A methionine, the second of two side by side in a loop, stands out on this face of the target, a bacterial TfoX N-terminal domain-containing protein. The binder is a nanobody, numbered sequentially along its chain rather than by an antibody scheme. Nobody measured binding here: every structure and outcome is a computed prediction.

Target: MAKVKLSYDQIAEKMVQKYEDVDHGKMMSSPALIHNNKVFAFYYGDSMVFKLGKDYDIKQHGEIKYEPLNPFKNKAPMLAWYVIGYDAVAQWDSLAEAAYKIMKEVFTADLKV

Starting nanobody: QVQLQESGGGLVQPGGSLRLSCAASGSIDGILDMGWYRQAPGKQREQVATIFSDGSTEYADSVKGRFTISRDNAKNTVYLQMNSLKPEDTAVYYCNAFVVIGGDELVNSWGQGTQVTVSS

In silico complex, binder last:
Amino acid sequence: MAKVKLSYDQIAEKMVQKYEDVDHGKMMSSPALIHNNKVFAFYYGDSMVFKLGKDYDIKQHGEIKYEPLNPFKNKAPMLAWYVIGYDAVAQWDSLAEAAYKIMKEVFTADLKV
Amino acid sequence: QVQLQESGGGLVQPGGSLRLSCAASGSIDGILDMGWYRQAPGKQREQVATIFSDGSTEYADSVKGRFTISRDNAKNTVYLQMNSLKPEDTAVYYCNAFVVIGGDELVNSWGQGTQVTVSS
């Protein structure tokens, strides 16, 4: 729906403007947010999807309905990825920030020997 | 770590057909979507066709009824059957995919492009 996509677009533009190392990305039909060629959030149907990690305490954002990303019918869900519907759109901004910071921290940790 | 390799481009007469292939290679745990963009000289890159993991498809209006996208999940390969080609289909065609690596990383990847030229 147009209002759902508009909400994604506003959040995505804010993220790209705020952080020099965040870019708009493209899945063929799904716009995404990228750090160092890796997606940390994207638009998916009537939802936004965030890479937060399988043990992420999502309750810090309030009581949010979520599902793991499950795009392959014969494979297990991707538990690190949280599908958050429009009913929680008020939390999409803070969830996008969290996903970005987690991805940035993982990248920094991988560089430490 | 993920490579997309296009093939099947070339020179064809108006009304002819070509079939493009794009094979994804590397340590890939899955592919969410794959598809094709094209860029003609002096123009912006535009979406042509996308196929999703559930088998659903999207097409640009300019190619509906003439182009068909399909995929072979066992080979991590997408195909674009291009029929009734017109001079305005002349462009470099790029494969694009969102792939899962390392079990939980989602990476956007682009191919190098393959030239399609429709000319008498």
């Amino acid at each position: 729906m147009a209002k759902v996509k508009l909400s994604y677009d506003q959040i995505a533009e804010k993220m790209v403007q705020k952080y020099e190392d965040v870019d708009h990305g493209k899945m063929m039909s799904s716009p995404a947010l990228i750090h160092n060629n890796k997606v940390f959030a994207f638009y998916y149907g009537d939802s936004m999807v965030f890479k937060l990690g399988k043990d992420y305490d999502i309750k810090q954002h309030g009581e949010i309905k979520y599902e793991p990303l499950n795009p392959f019918k014969n494979k297990a869900p991707m538990l690190a990825w949280y599908v958050i519907g429009y009913d929680a759109v008020a939390q999409w901004d803070s969830l996008a920030e969290a996903a970005y910071k987690i991805m940035k921290e993982v990248f920094t940790a991988d560089l430490k020997v | 770590q993920v490579q997309l390799q296009e093939s099947g481009g070339g020179l064809v007469q108006p009304g002819g057909s070509l079939r493009l292939s794009c094979a994804a290679s590397g340590s890939i745990d899955g592919i969410l979507d794959m598809g094709w963009y094209r860029q003609a000289p002096g123009k912006q890159r535009e979406q042509v066709a996308t196929i999703f993991s559930d088998g659903s498809t999207e097409y640009a209006d300019s190619v509906k009824g003439r182009f068909t996208i399909s995929r072979d999940n066992a080979k991590n390969t997408v195909y674009l059957q291009m029929n009734s080609l017109k001079p305005e289909d002349t462009a470099v065609y790029y494969c694009n995919a969102f792939v899962v690596i390392g079990g939980d990383e989602l990476v956007n990847s682009w191919g190098q492009g393959t030239q399609v030229t429709v000319s008498s």

Each variant mutates the best nanobody so far, called the template, and is compared with it.

What does E105→D do in CDR3, where the glutamate lies against target K38 and forms a salt bridge with it? The variant ranks higher and becomes the template. The aspartate pairs with both target K38 and K51. Contacts also shift around target K26 to M28, so the gain may not come from the extra bridge.

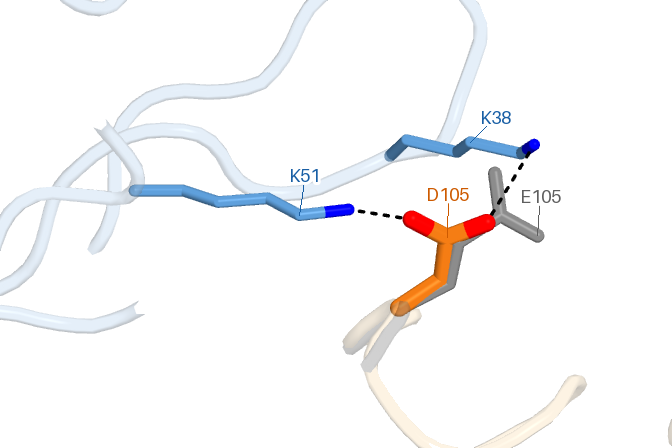
E105→D near target K38 and K51, with the old side chain gray, the new one orange and target residues blue. In every panel, a dashed line is a polar contact in that particular model; the text goes by what most predictions agree on, which may be fewer bonds.

What about D29→E, D104→S and L106→Q together? In CDR1, D29's backbone hydrogen-bonds to target K75. In CDR3, D104 bonds to target K51 and W81, while L106 pairs backbones with target V39 and nestles among V39, F42 and W81. Predicted binding is sharply reduced, and the model cannot place the nanobody reliably. A polar glutamine may suit that greasy pocket poorly, but no single mutation can be blamed.

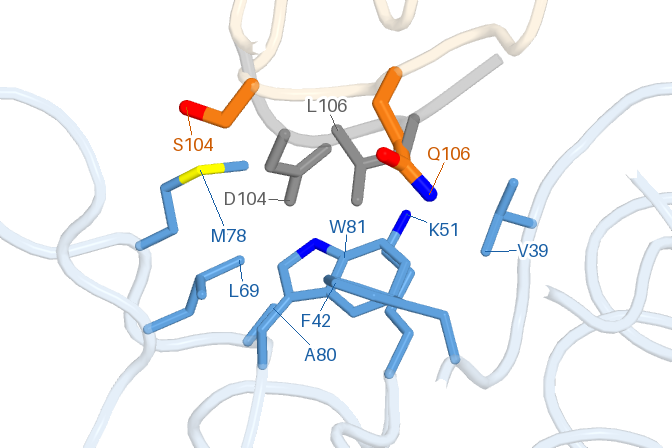
L106→Q and D104→S laid onto the template's pose, near target V39, F42, K51 and W81.

How does S53→I fare in CDR2, where the serine hydrogen-bonds to the backbone of target P71 and touches F72? It is predicted to weaken binding. Isoleucine still meets target F72 but has no hydroxyl, and the lost bond is a plausible cost.

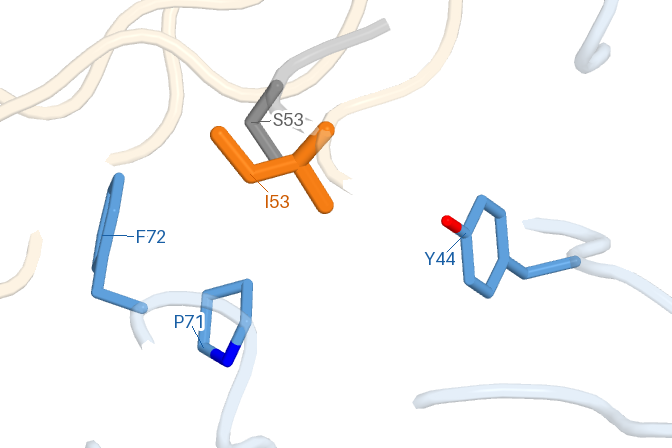
S53→I beside target Y44, P71 and F72.

Does I31→L matter, given that this CDR1 residue only grazes target F72? Predicted affinity decreases steeply. Leucine grazes the same ring, so its own contacts do not explain the drop. The different branching may alter the loop's shape.

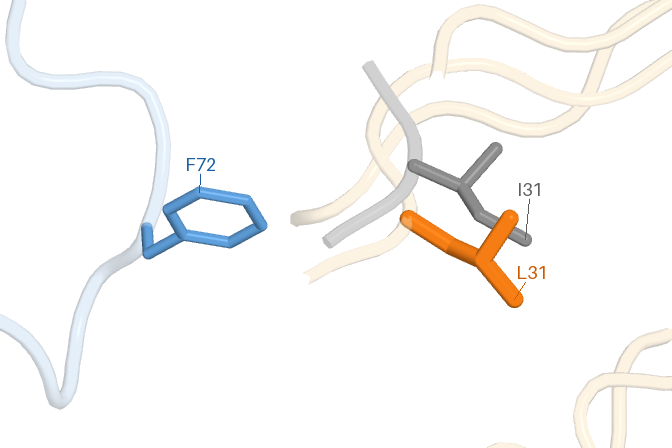
I31→L near target F72.

What follows from D33→E, F52→L and F98→L, one in each CDR? D33 forms a salt bridge with target K26, F52 brushes target S29 and S30, and F98 rests on target K26, A32, V39 and F42. Predicted binding is greatly improved, and all three mutations enter the template. E33 hydrogen-bonds to the target backbone at M28, S29 and S30 and to the S30 side chain, while L52 meets target S29 and L98 meets target M27. A longer acid and smaller hydrophobes may fit this loop more closely, though their shares cannot be separated.

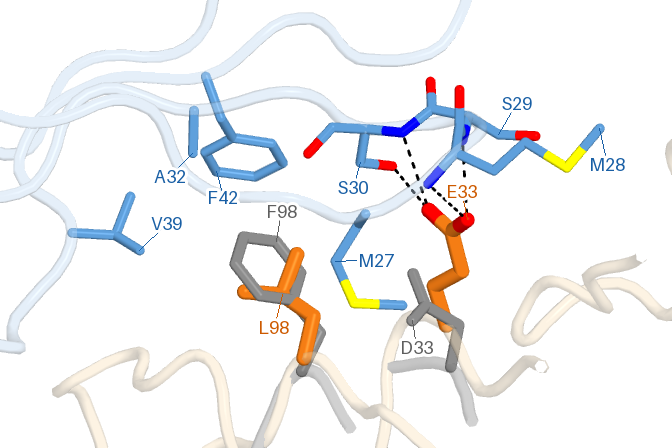
F98→L and D33→E among target M27 to S30, A32, V39 and F42.

Now consider L32→W, E33→S and S53→N. L32 in CDR1 sits on target F42, P71 and F72, E33 holds the methionine loop, and S53 bonds to target P71. What results? The variant ranks far lower. Tryptophan reaches target Y44 and L69 and asparagine keeps the P71 bond, but serine merely touches target M28. Losing the glutamate's hydrogen bonds is one likely contributor.

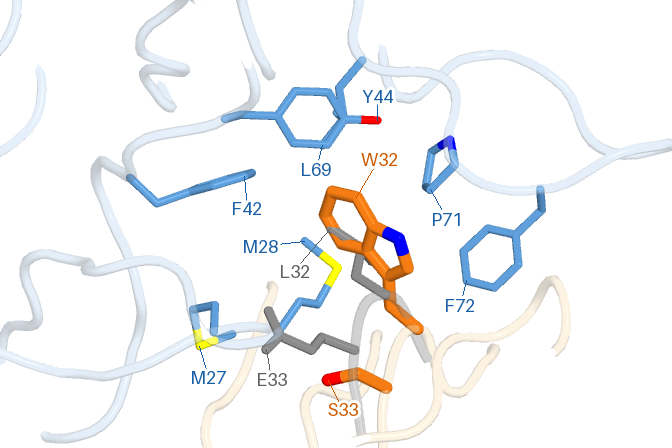
L32→W and E33→S near target M27, M28, F42, Y44, L69, P71 and F72.

What if L32→W comes with G30→T and S53→F instead? G30 in CDR1 skims target F72 and K75, while L32 and S53 both touch target P71 and F72. This is predicted to weaken binding greatly. All three new side chains contact target F72, but the hydrogen bonds from position 53 to target P71, D29 to target K75 and E33 to target S29 disappear. The combined bulk may crowd the site.

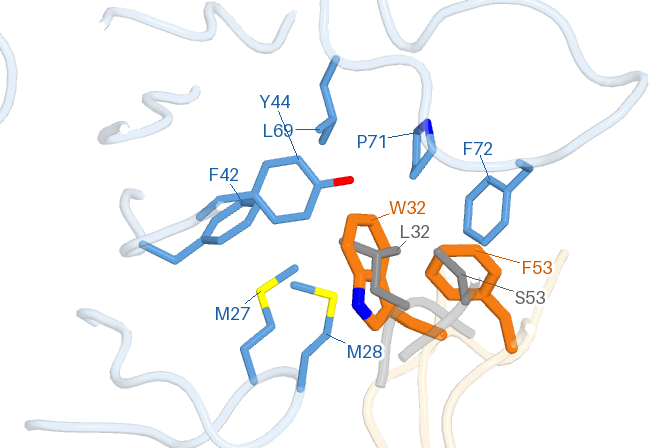
L32→W and S53→F near target F42, Y44, L69, P71 and F72.

What does N108→T bring to CDR3, where the asparagine bonds to the backbone of target K26 and leans on M27? Predicted binding is essentially unchanged, so the template stays. Threonine gives up the bond but touches target I34 as well as M27, perhaps an even trade.

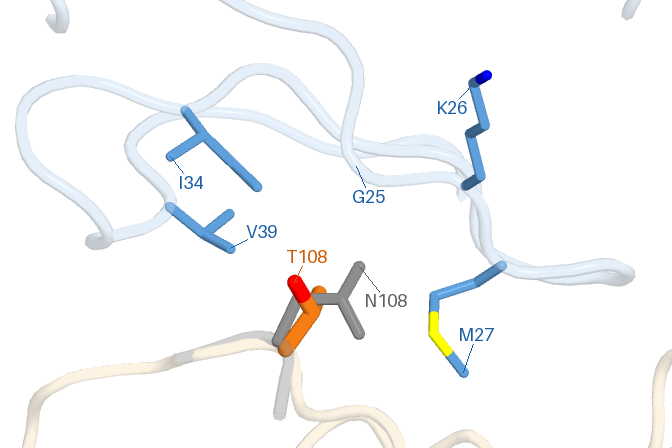
N108→T beside target K26, M27 and I34.

And N108→Y, replacing the same contacts with target K26 and M27? Predicted affinity increases, and the tyrosine is carried forward. It covers target G25, K26, M27 and I34, keeps a bond to the K26 backbone and pairs backbones with N37. A broad, largely nonpolar ring probably suits this stretch of backbone and hydrophobic side chains.

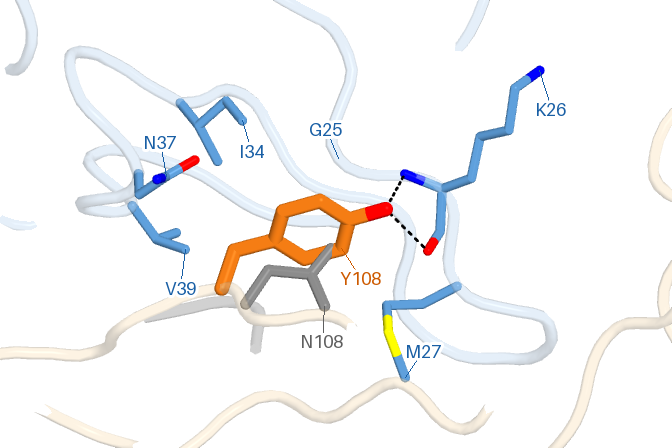
N108→Y among target G25, K26, M27, I34 and N37.

What happens with Y108→F, which takes the hydroxyl off the ring covering target G25 to M27 and I34? It ranks about level, and tyrosine stays. The packing and the pairing with target N37 survive without the K26 bond, suggesting that the ring matters more than its hydroxyl.

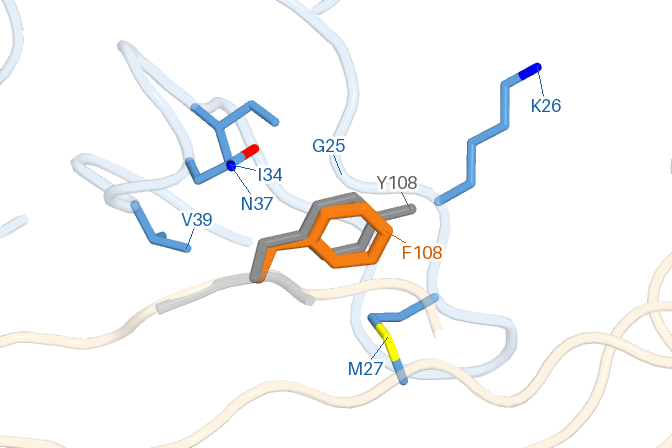
Y108→F among target G25, K26, M27, I34 and N37.

How about D104→E, where the aspartate forms a salt bridge with target K51 and its backbone bonds to K51 and W81? Predicted affinity holds steady, and the template is kept. Only the bond to target W81 remains, so this salt bridge seems dispensable.

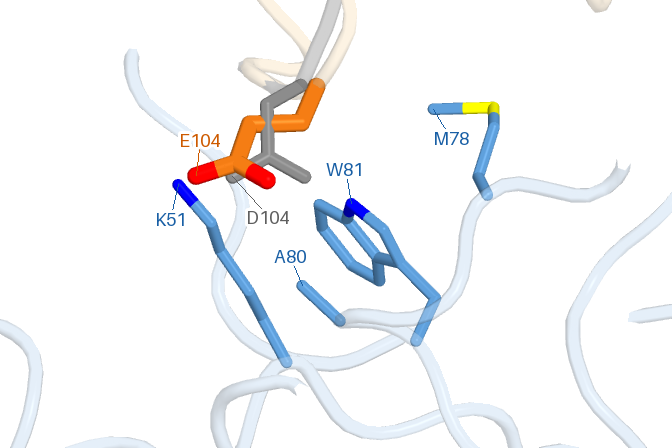
D104→E near target K51, M78, A80 and W81.

What comes of Y108→D, an acid in place of the ring over target G25 to M27 and I34? The variant ranks much lower. Aspartate hardly reaches target K26 and N37, and is probably too short and polar to cover the patch.

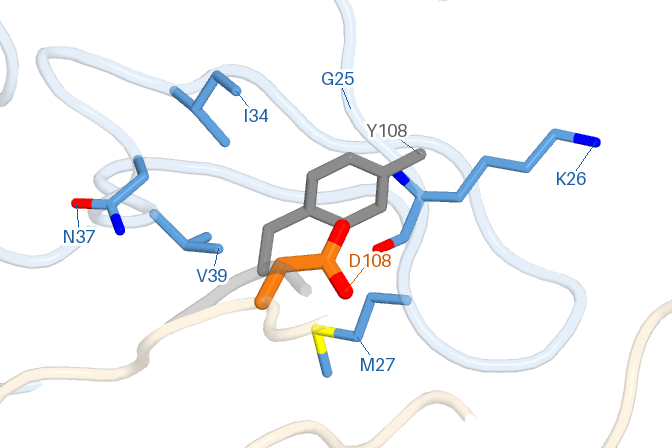
Y108→D near target G25, K26, M27, I34 and N37.

What of A97→P at the base of CDR3, where alanine makes only slight contact with target M27? Predicted binding is strongly reduced. Proline makes no lasting target contact, and E33 loses its bonds to the backbone of target M28 and S29. Rigid and lacking an amide hydrogen, proline may distort the strand supporting CDR3.

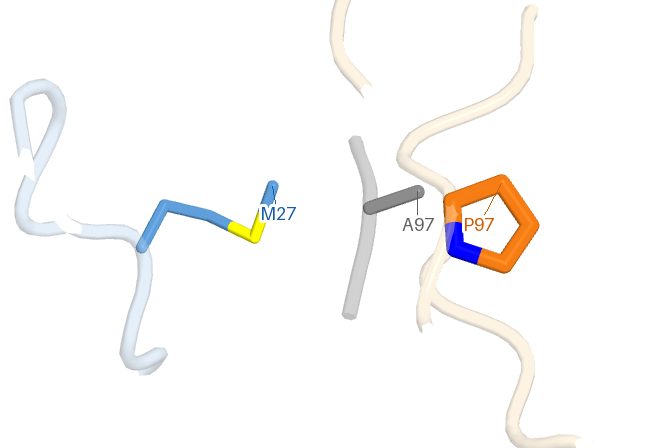
A97→P near target M27.

How does Y108→H compare, setting a different ring where tyrosine covers target G25 to M27 and I34? Predicted affinity decreases markedly. Histidine keeps the hydrogen bonds to target K26 and N37 but loses the packing, presumably because it is smaller and more polar.

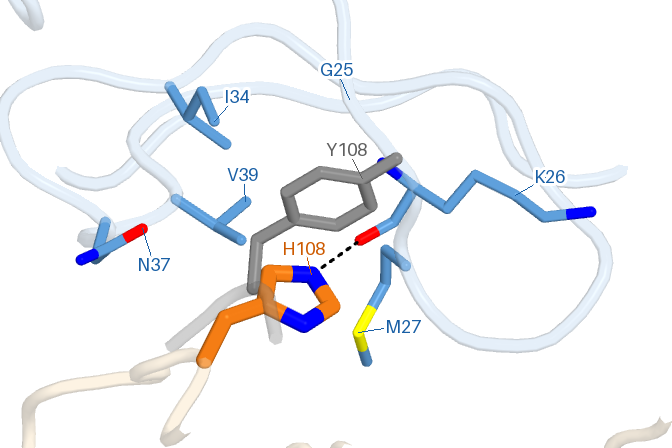
Y108→H near target G25, K26, M27, I34 and N37.

What does L106→Y do in the pocket formed by target V39, F42 and W81? It is predicted to weaken binding substantially. The nanobody shifts, and the tyrosine touches target M27, K38, V39 and W81, losing F42 and the backbone pairing with V39. The ring is probably too large for the leucine's place.

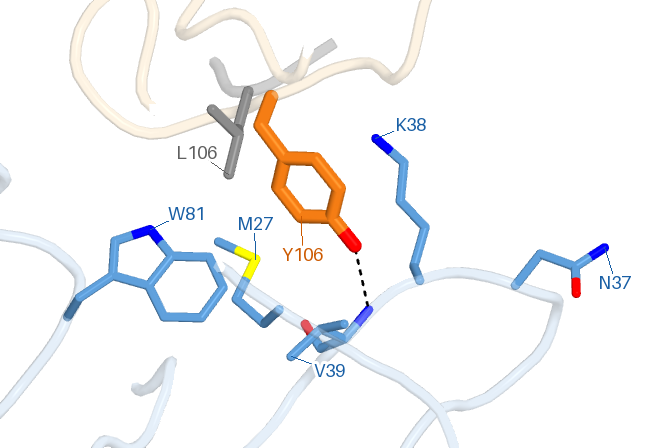
L106→Y near target M27, K38, V39 and W81, with the old binder laid onto the new pose.

What is the effect of D105→Q, given the aspartate's salt bridges to target K38 and K51? Predicted binding is about unchanged, and aspartate stays. Glutamine simply rests against target K38, implying that charge here is optional.

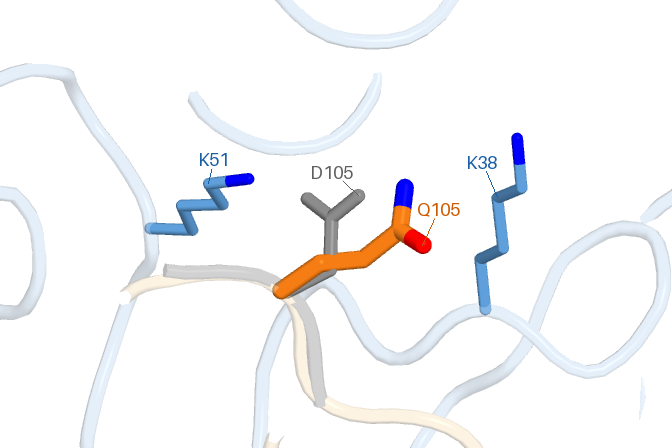
D105→Q near target K38 and K51.

Where does Y108→E land, exchanging the ring on target G25 to M27 and I34 for a flexible acid? It ranks lower. Glutamate touches target G25, M27 and I34 and bonds to the K26 and M27 backbone, but the N37 pairing goes. Its longer chain may supply some of the cover that aspartate could not.

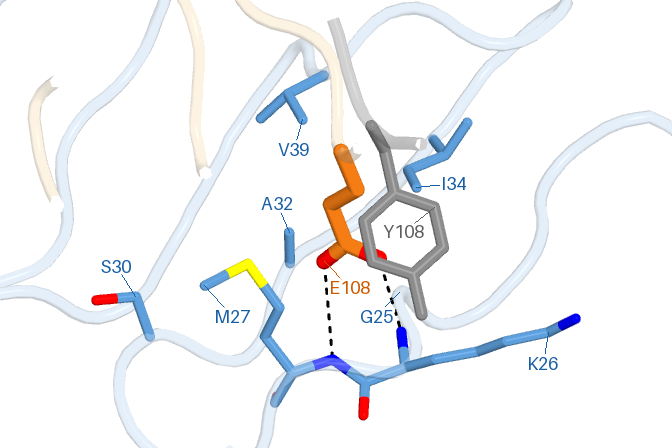
Y108→E among target G25, K26, M27 and I34.

The best design therefore carries D33→E, F52→L, F98→L, E105→D and N108→Y. It ranks far higher than the start, with a confidently predicted interface.

Final nanobody: QVQLQESGGGLVQPGGSLRLSCAASGSIDGILEMGWYRQAPGKQREQVATILSDGSTEYADSVKGRFTISRDNAKNTVYLQMNSLKPEDTAVYYCNALVVIGGDDLVYSWGQGTQVTVSS

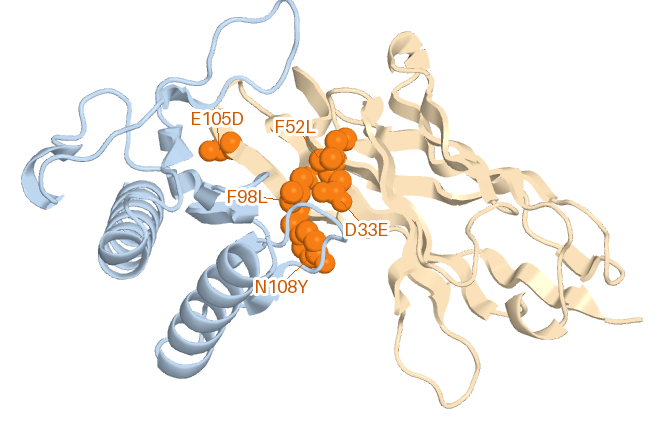
The final complex, with the target pale blue, the binder pale orange and the changed side chains as orange spheres.

The predictions favor a binder that wraps the target's K26 to S30 loop, with E33 bonding to its backbone and leucines at 52 and 98 alongside, a trio supported only as a set. They favor tyrosine or phenylalanine at binder position 108, leucine at 106 against target V39, F42 and W81, and serine at 53 bonding to target P71. The salt bridges from binder positions 104 and 105 look less important, at least when lost separately. The predictions argue against acids or histidine at 108, tyrosine at 106, proline at 97, leucine at 31, and added bulk across 30, 32 and 53 together.